Nanobody variants against a cytochrome b562 family protein

An aspartate on a helical face of the target, a bacterial cytochrome b562 family protein, lies where charged and nonpolar side chains of a nanobody meet. The structures in this ranked series of variants are computed, and every effect on binding comes from calculation, not experiment.

Target sequence: MKKSIIKSHVLLIVGLLLSSSVWATDVDLRQVMRQMRAEFSQAASAQTVQEMQVPVTKLTELVSKAQQGQYPPRRHDVYQEGFAKLLTVLDQLSDELDSGQLEQAKLTLREVDQLRMEYHRRR

Starting nanobody: QLQLVESGGGLVQAGGSMRLSCAASGTVIILRMGWHRQAPGKQRELVAKITADSTKYDDSVKGRFTISRDNTKNTVYLQMNSLKVEDTAVYYCAARVAVRLFREYWGQGTQVTVSS

The two are predicted to dock like this:
């Protein structure tokens, strides 16, 4: 009976260690890139800053998710470079949308598309 | 939700240096972090901001202030060198998040006082 108490304490310690071990996540970059293309298409068809807000926010979420992924060492730096540049341009786009600058936002969205296509080719 | 906690403010002599820190807590992904300041009787103004691959500074602090980010801790720093009396202000940390909408979160502010 007293040995069962020691086993319970060991199980608690092991349980705490195991609870901290679940962090590795595979990002399906092909699926993310398909979803980004869909959101870009919706953003490009927007006629107001309000209409553009939703797909641009979803683009930003998708790139942020991809940035958290694990990639082959050979490709890691190129992918992370592309993600960082996309996020910087998306941040600029978010400011333009907040200030109601639809025409400037359309120009900045072209830069997002150019970066997306450049890094798609370099995959 | 996101919470921002600034630290590192206080009193410093002109020509001196000070480092501000801002720790972000929460599970959301942060698009950008930055520092703003508000001097007495003035509007809040951008000091510096940092994205994943870029930094930008107000002209009044360029060359004297450096923003940096530790992504592993979700912490942004502002190194302030060659401080001037005109740098006296409440300094606010800000973070932009993209979760369904773009949202800006603010810290409570930390006082920086530069004495001559």
């Amino acid at each position: 009976m007293k040995k069962s108490i020691i086993k319970s304490h060991v199980l608690l310690i092991v349980g705490l260690l195991l609870s901290s071990s679940v962090w590795a996540t595979d990002v399906d970059l092909r699926q993310v890139m398909r979803q980004m293309r869909a959101e870009f298409s919706q953003a490009a068809s927007a006629q107001t800053v309000q209409e553009m807000q939703v797909p641009v926010t979803k683009l930003t979420e998708l790139v942020s998710k991809a940035q958290q992924g694990q990639y082959p060492p050979r490709r890691h730096d190129v992918y992370q470079e592309g993600f960082a540049k996309l996020l910087t341009v998306l941040d600029q786009l978010s400011d333009e949308l907040d200030s109601g600058q639809l025409e400037q936002a359309k120009l900045t969205l072209r830069e997002v598309d150019q970066l997306r296509m450049e890094y798609h080719r370099r995959r | 939700q996101l919470q921002l906690v600034e630290s590192g403010g206080g009193l410093v002599q002109a020509g001196g240096s000070m480092r501000l820190s801002c720790a972000a807590s929460g599970t959301v992904i942060i698009l950008r972090m930055g520092w703003h300041r508000q001097a007495p009787g003035k509007q809040r103004e951008l000091v510096a901001k940092i994205t994943a691959d870029s930094t930008k500074y107000d002209d009044s602090v360029k060359g004297r202030f450096t923003i940096s980010r530790d992504n592993t801790k979700n912490t942004v720093y502002l190194q302030m060198n060659s401080l001037k009396v005109e740098d006296t202000a409440v300094y606010y940390c800000a973070a932009r998040v993209a979760v369904r909408l773009f949202r800006e979160y603010w810290g409570q502010g930390t006082q920086v006082t530069v004495s001559s």

Numbering runs sequentially along each chain, not by an antibody scheme. The aspartate is target D91, which shares a helical stretch with D95 and D98, while another stretch contributes V56, T57, T60 and E61. The nanobody meets them with its loops CDR1, CDR2 and CDR3. Each trial makes one mutation in the parent, the best design so far.

The first trial is R96K in CDR3, where the arginine hydrogen-bonds to target S94 and forms salt bridges with D95 and D98. The predicted consequence is roughly preserved binding, and the parent stays. Lysine keeps the same partners, so another flexible cation appears to suffice in this background.

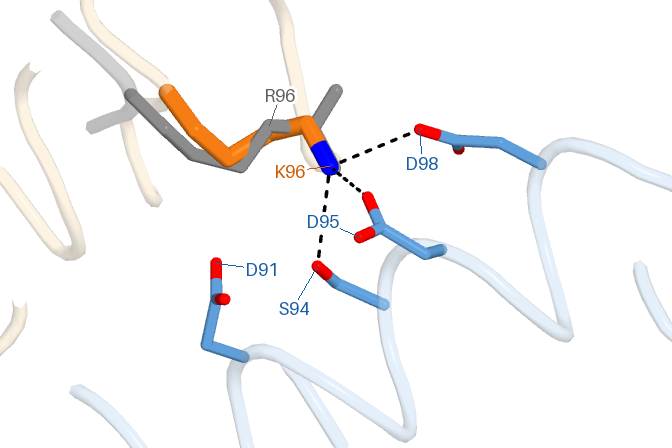
R96K with target D91, S94, D95 and D98, showing the old side chain in gray, the new one in orange and target residues in blue. Only one of the repeated predictions is pictured each time, with dashes for its possible hydrogen bonds; some don't hold up in repeat predictions, and the text doesn't count them.

R103H replaces a CDR3 arginine that has no lasting contact with the target. The modelled interface is plausibly more stable, and the variant becomes the parent. Histidine makes no lasting contact either, so the benefit is probably indirect. Binder D53 gains a salt bridge to target K85 and binder R96 engages target D91, although their respective hydrogen bonds to T88 and S94 are lost.

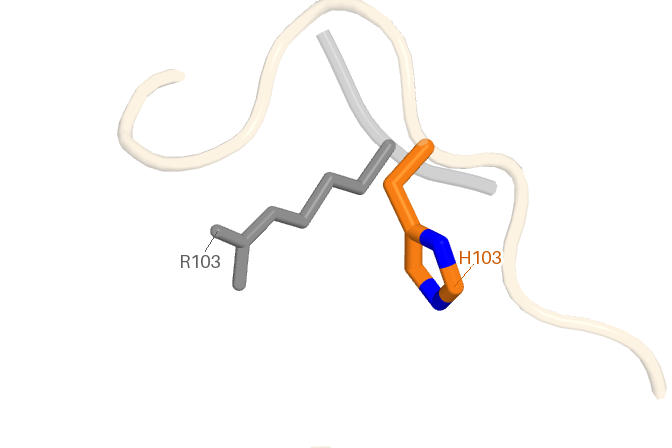
R103H, with no target residue near enough to be drawn.

L101M alters a CDR3 leucine that now rests against target V56, T57, T60 and S94. Set against the parent, the variant is predicted to be a weaker binder and is dropped. Methionine only grazes T57, which suggests that branched leucine fills this surface better than a slender, flexible chain.

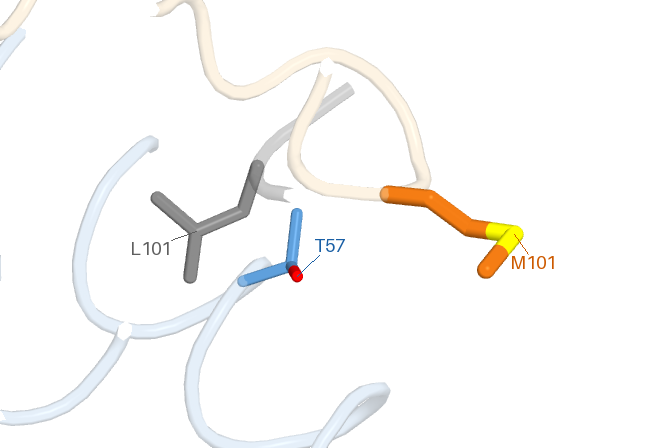
L101M beside target T57, with the old binder laid onto the new pose.

F102S changes the next CDR3 residue, whose ring lies against target Q53, S94 and L97. The computed consequence is greatly weakened binding, so phenylalanine stays. Serine holds no steady contact, presumably because it is too short and polar to replace the ring's broad nonpolar surface.

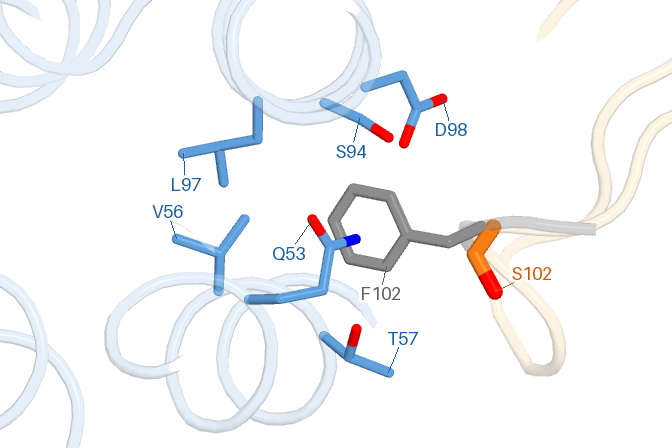
F102S with target Q53, V56, T57, S94, L97 and D98.

K49R exchanges cations in CDR2, where lysine pairs with target D91 and D95. The interface is predicted to be far less stable, and lysine is retained. Arginine bridges only to D95, and nearby binder T51 loses its packing against target T88 and D91. The charge is unchanged, so the likely cause is a poor fit of the bulkier guanidinium group.

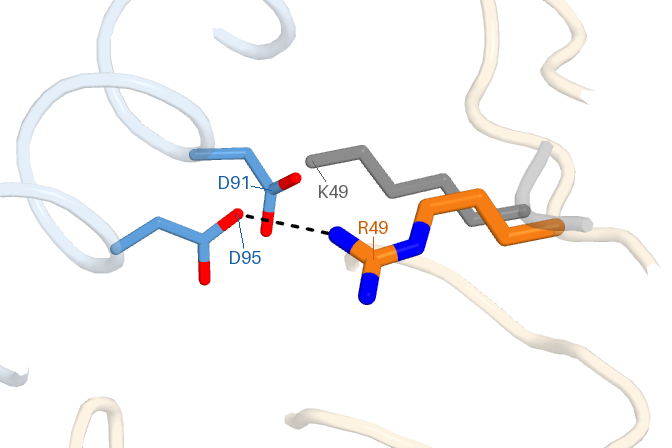
K49R with target D91 and D95.

R96N puts a short amide in place of an arginine that, in this parent, forms salt bridges with target D91, D95 and D98, hydrogen-bonds to the D91 backbone and leans on S94. The variant is expected to be a much weaker binder and is set aside. Its binding position is too uncertain to describe, but the loss of charge and reach is a reasonable explanation.

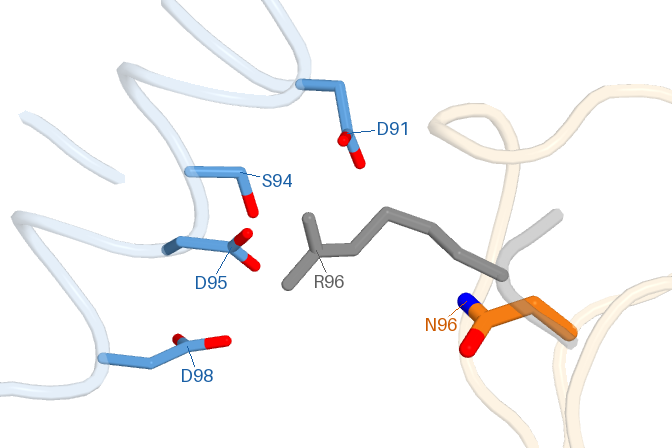
R96N with target D91, S94, D95 and D98.

R96E reverses the charge facing those same aspartates. The predicted result is sharply weakened binding, and the parent is unchanged. No reliable bound arrangement emerges, though a carboxylate would probably be repelled by this acidic patch.

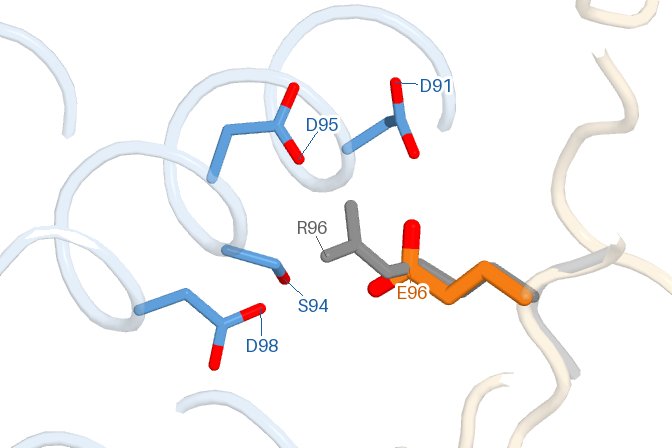
R96E laid onto the earlier design's pose, with target D91, S94, D95 and D98.

V99Y enlarges a CDR3 valine that only brushes target E61. The modelled interface is plausibly as stable as before, and valine stays. Tyrosine packs against E61, while binder R96 trades target D91 for a hydrogen bond to S94 and binder D53 loses its salt bridge. The gains and losses may cancel.

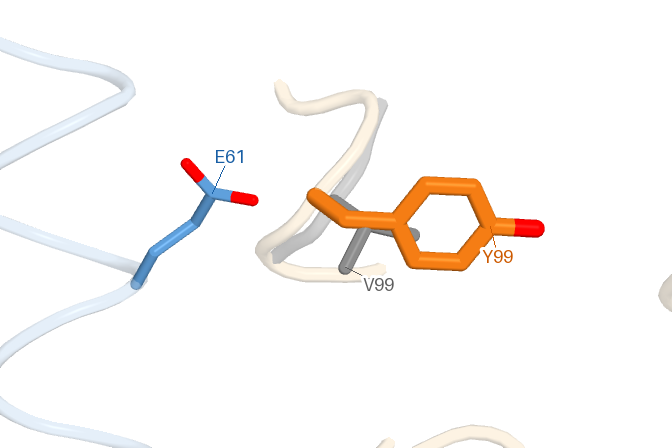
V99Y beside target E61.

R96Y substitutes an aromatic ring for the arginine that reaches the target's aspartates and S94. The variant is computed to bind far more weakly than the parent and is not kept. Its placement on the target is again uncertain. Size and a hydroxyl group apparently cannot stand in for positive charge.

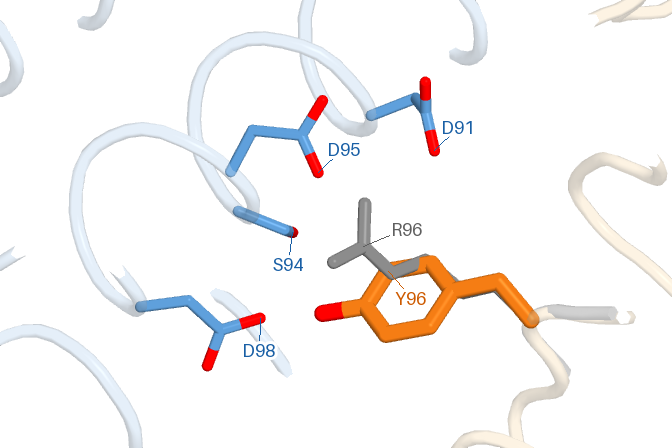
R96Y laid onto the earlier design's pose, with target D91, S94, D95 and D98.

F102L puts an aliphatic side chain where the ring meets target Q53, S94 and L97. The expected consequence is much weaker binding, so the ring is kept. Leucine packs against Q53 alone. Hydrophobicity by itself seems insufficient without the length and flat face of phenylalanine.

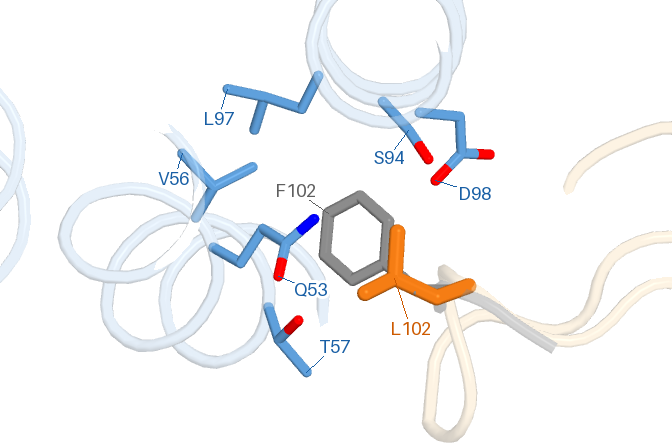
F102L with target Q53, V56, T57, S94, L97 and D98.

V99P introduces proline at the valine that lightly touches target E61. In the model the interface is plausibly less stable, and the mutation is dropped. Proline and binder A98 both settle against E61, while binder R96 lets go of target D91. Tyrosine causes a similar shift in R96 without penalty, so the cost may come from proline's constraint on the loop backbone.

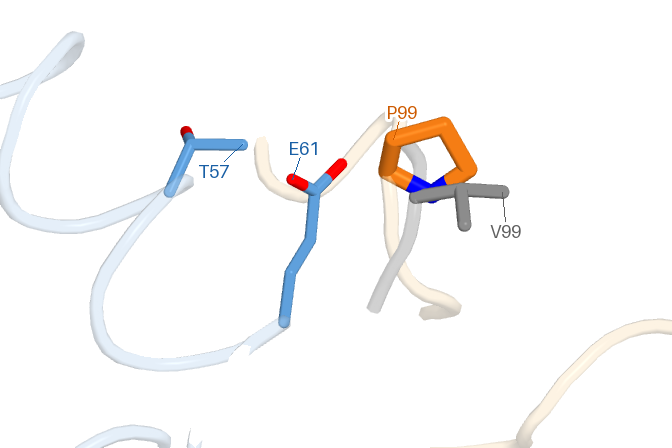
V99P with target T57 and E61.

T51V swaps a hydroxyl for a methyl group in CDR2, where threonine hydrogen-bonds to target T88 and packs against T88 and D91. The variant is predicted to be a stronger binder and becomes the parent, with R103H carried along. Valine lies against target L87 and D91. Binder S54 now touches target T88 and binder I29 reaches target K65, while binder D53 leaves target A84 and K85. Nonpolar contact with L87, together with this resettling, may outweigh the lost hydrogen bond.

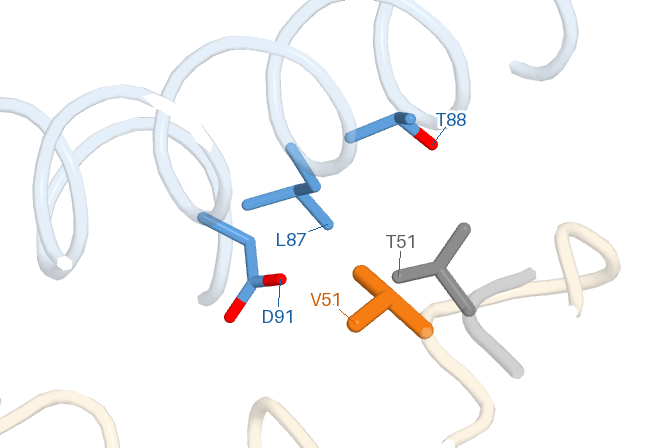
T51V with target L87, T88 and D91.

V99A shortens the CDR3 valine, which in the new parent packs against target E61. The computed consequence is essentially preserved binding, and the parent stands. Alanine merely skims target T57 and E61, suggesting that side-chain packing here contributes little.

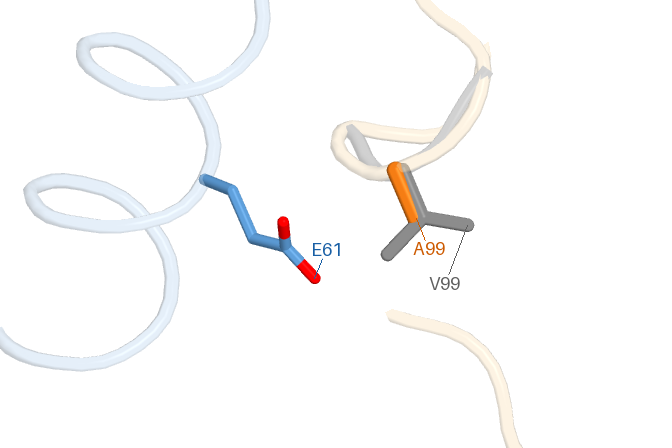
V99A beside target E61.

F102T places a small branched residue at the ring that still covers target Q53, S94 and L97. The modelled interface is far less stable, and phenylalanine remains. Threonine retains only Q53, and a salt bridge gained between binder R96 and target D95 does not compensate. Like serine and leucine, it seems unable to span the surface out to S94 and L97.

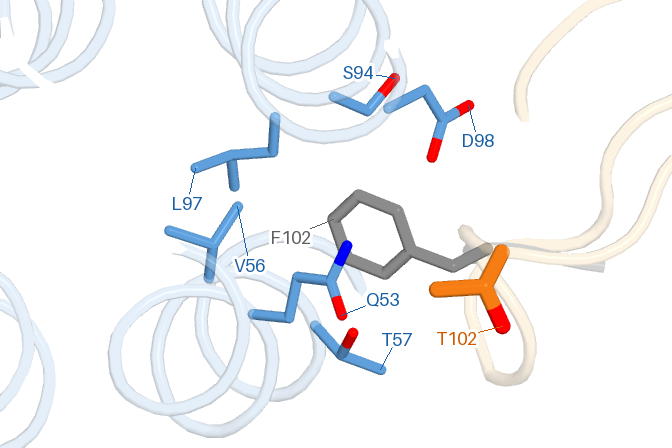
F102T with target Q53, V56, T57, S94, L97 and D98.

L31H changes a CDR1 leucine seated against target T60, L87 and D91. Compared with the parent, the variant is expected to bind more strongly, and it is carried forward. Histidine keeps that packing and adds a hydrogen bond to D91, although binder R32 no longer packs there and binder R96 loses its hydrogen bond to target S94. The imidazole probably suits a site that is partly nonpolar and partly acidic, since it can both pack and donate a hydrogen bond.

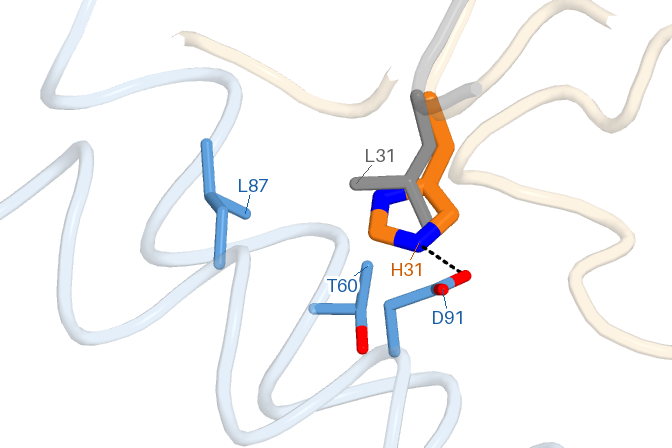
L31H with target T60, L87 and D91.

R96K is tried on this parent, where the arginine pairs with target D98. The predicted consequence is greatly weakened binding, and arginine stays. Lysine reaches target S94, D95 and D98, and some packing is gained elsewhere, but binder V99 loses target E61 and binder L101 loses target V56 and T57. Its polar contacts may come at the price of unseating the rest of CDR3. The same mutation is about neutral in the starting design, so its effect appears to depend on the surrounding sequence.

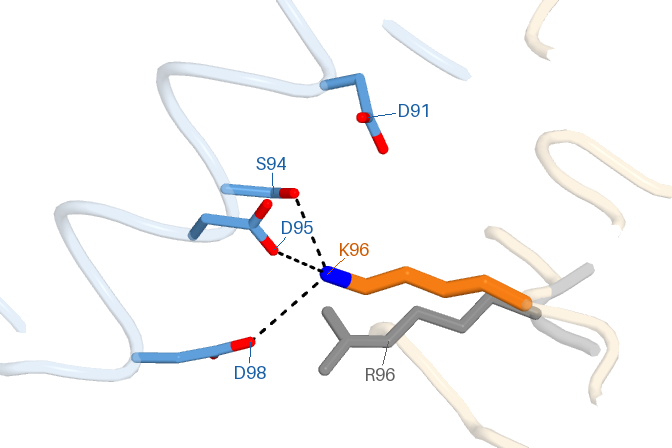
R96K in the parent carrying H31, with target D91, S94, D95 and D98.

The best design overall is L31H/T51V/R103H. It is predicted to bind far better than the start, and its interface is modelled with confidence.

Final sequence: QLQLVESGGGLVQAGGSMRLSCAASGTVIIHRMGWHRQAPGKQRELVAKIVADSTKYDDSVKGRFTISRDNTKNTVYLQMNSLKVEDTAVYYCAARVAVRLFHEYWGQGTQVTVSS

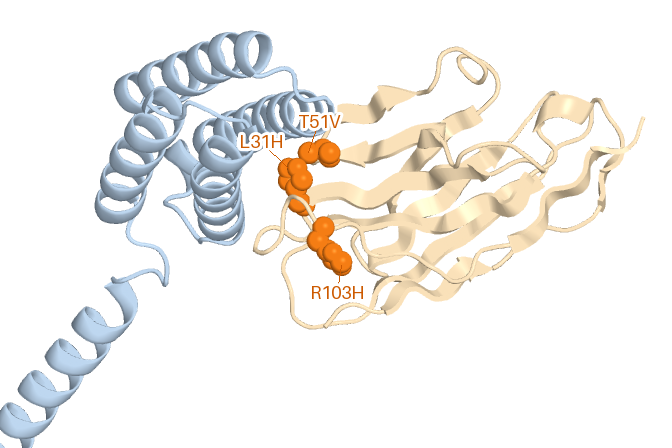
The whole final complex, with the target in pale blue, the binder in pale orange and the side chains of L31H/T51V/R103H as orange spheres.

The predictions favor a binder that meets the target's aspartates with cations of the right shape: R32 and K49 toward target D91 and D95, and R96 toward target D98. Beside target L87 and D91, they favor histidine at binder position 31, which packs and hydrogen-bonds, and nonpolar valine at 51. In CDR3 they favor branched L101 against target V56, T57, T60 and S94, and aromatic F102 across target Q53, S94 and L97. Histidine is preferred to arginine at binder position 103, probably for indirect reasons, while position 99 accepts either alanine or tyrosine.

The changes to avoid in the binder are neutral or acidic residues at 96, smaller side chains at 102, methionine at 101 and proline at 99. Even exchanges that conserve charge call for care, since arginine at 49 and, in the final background, lysine at 96 both carry a large predicted cost.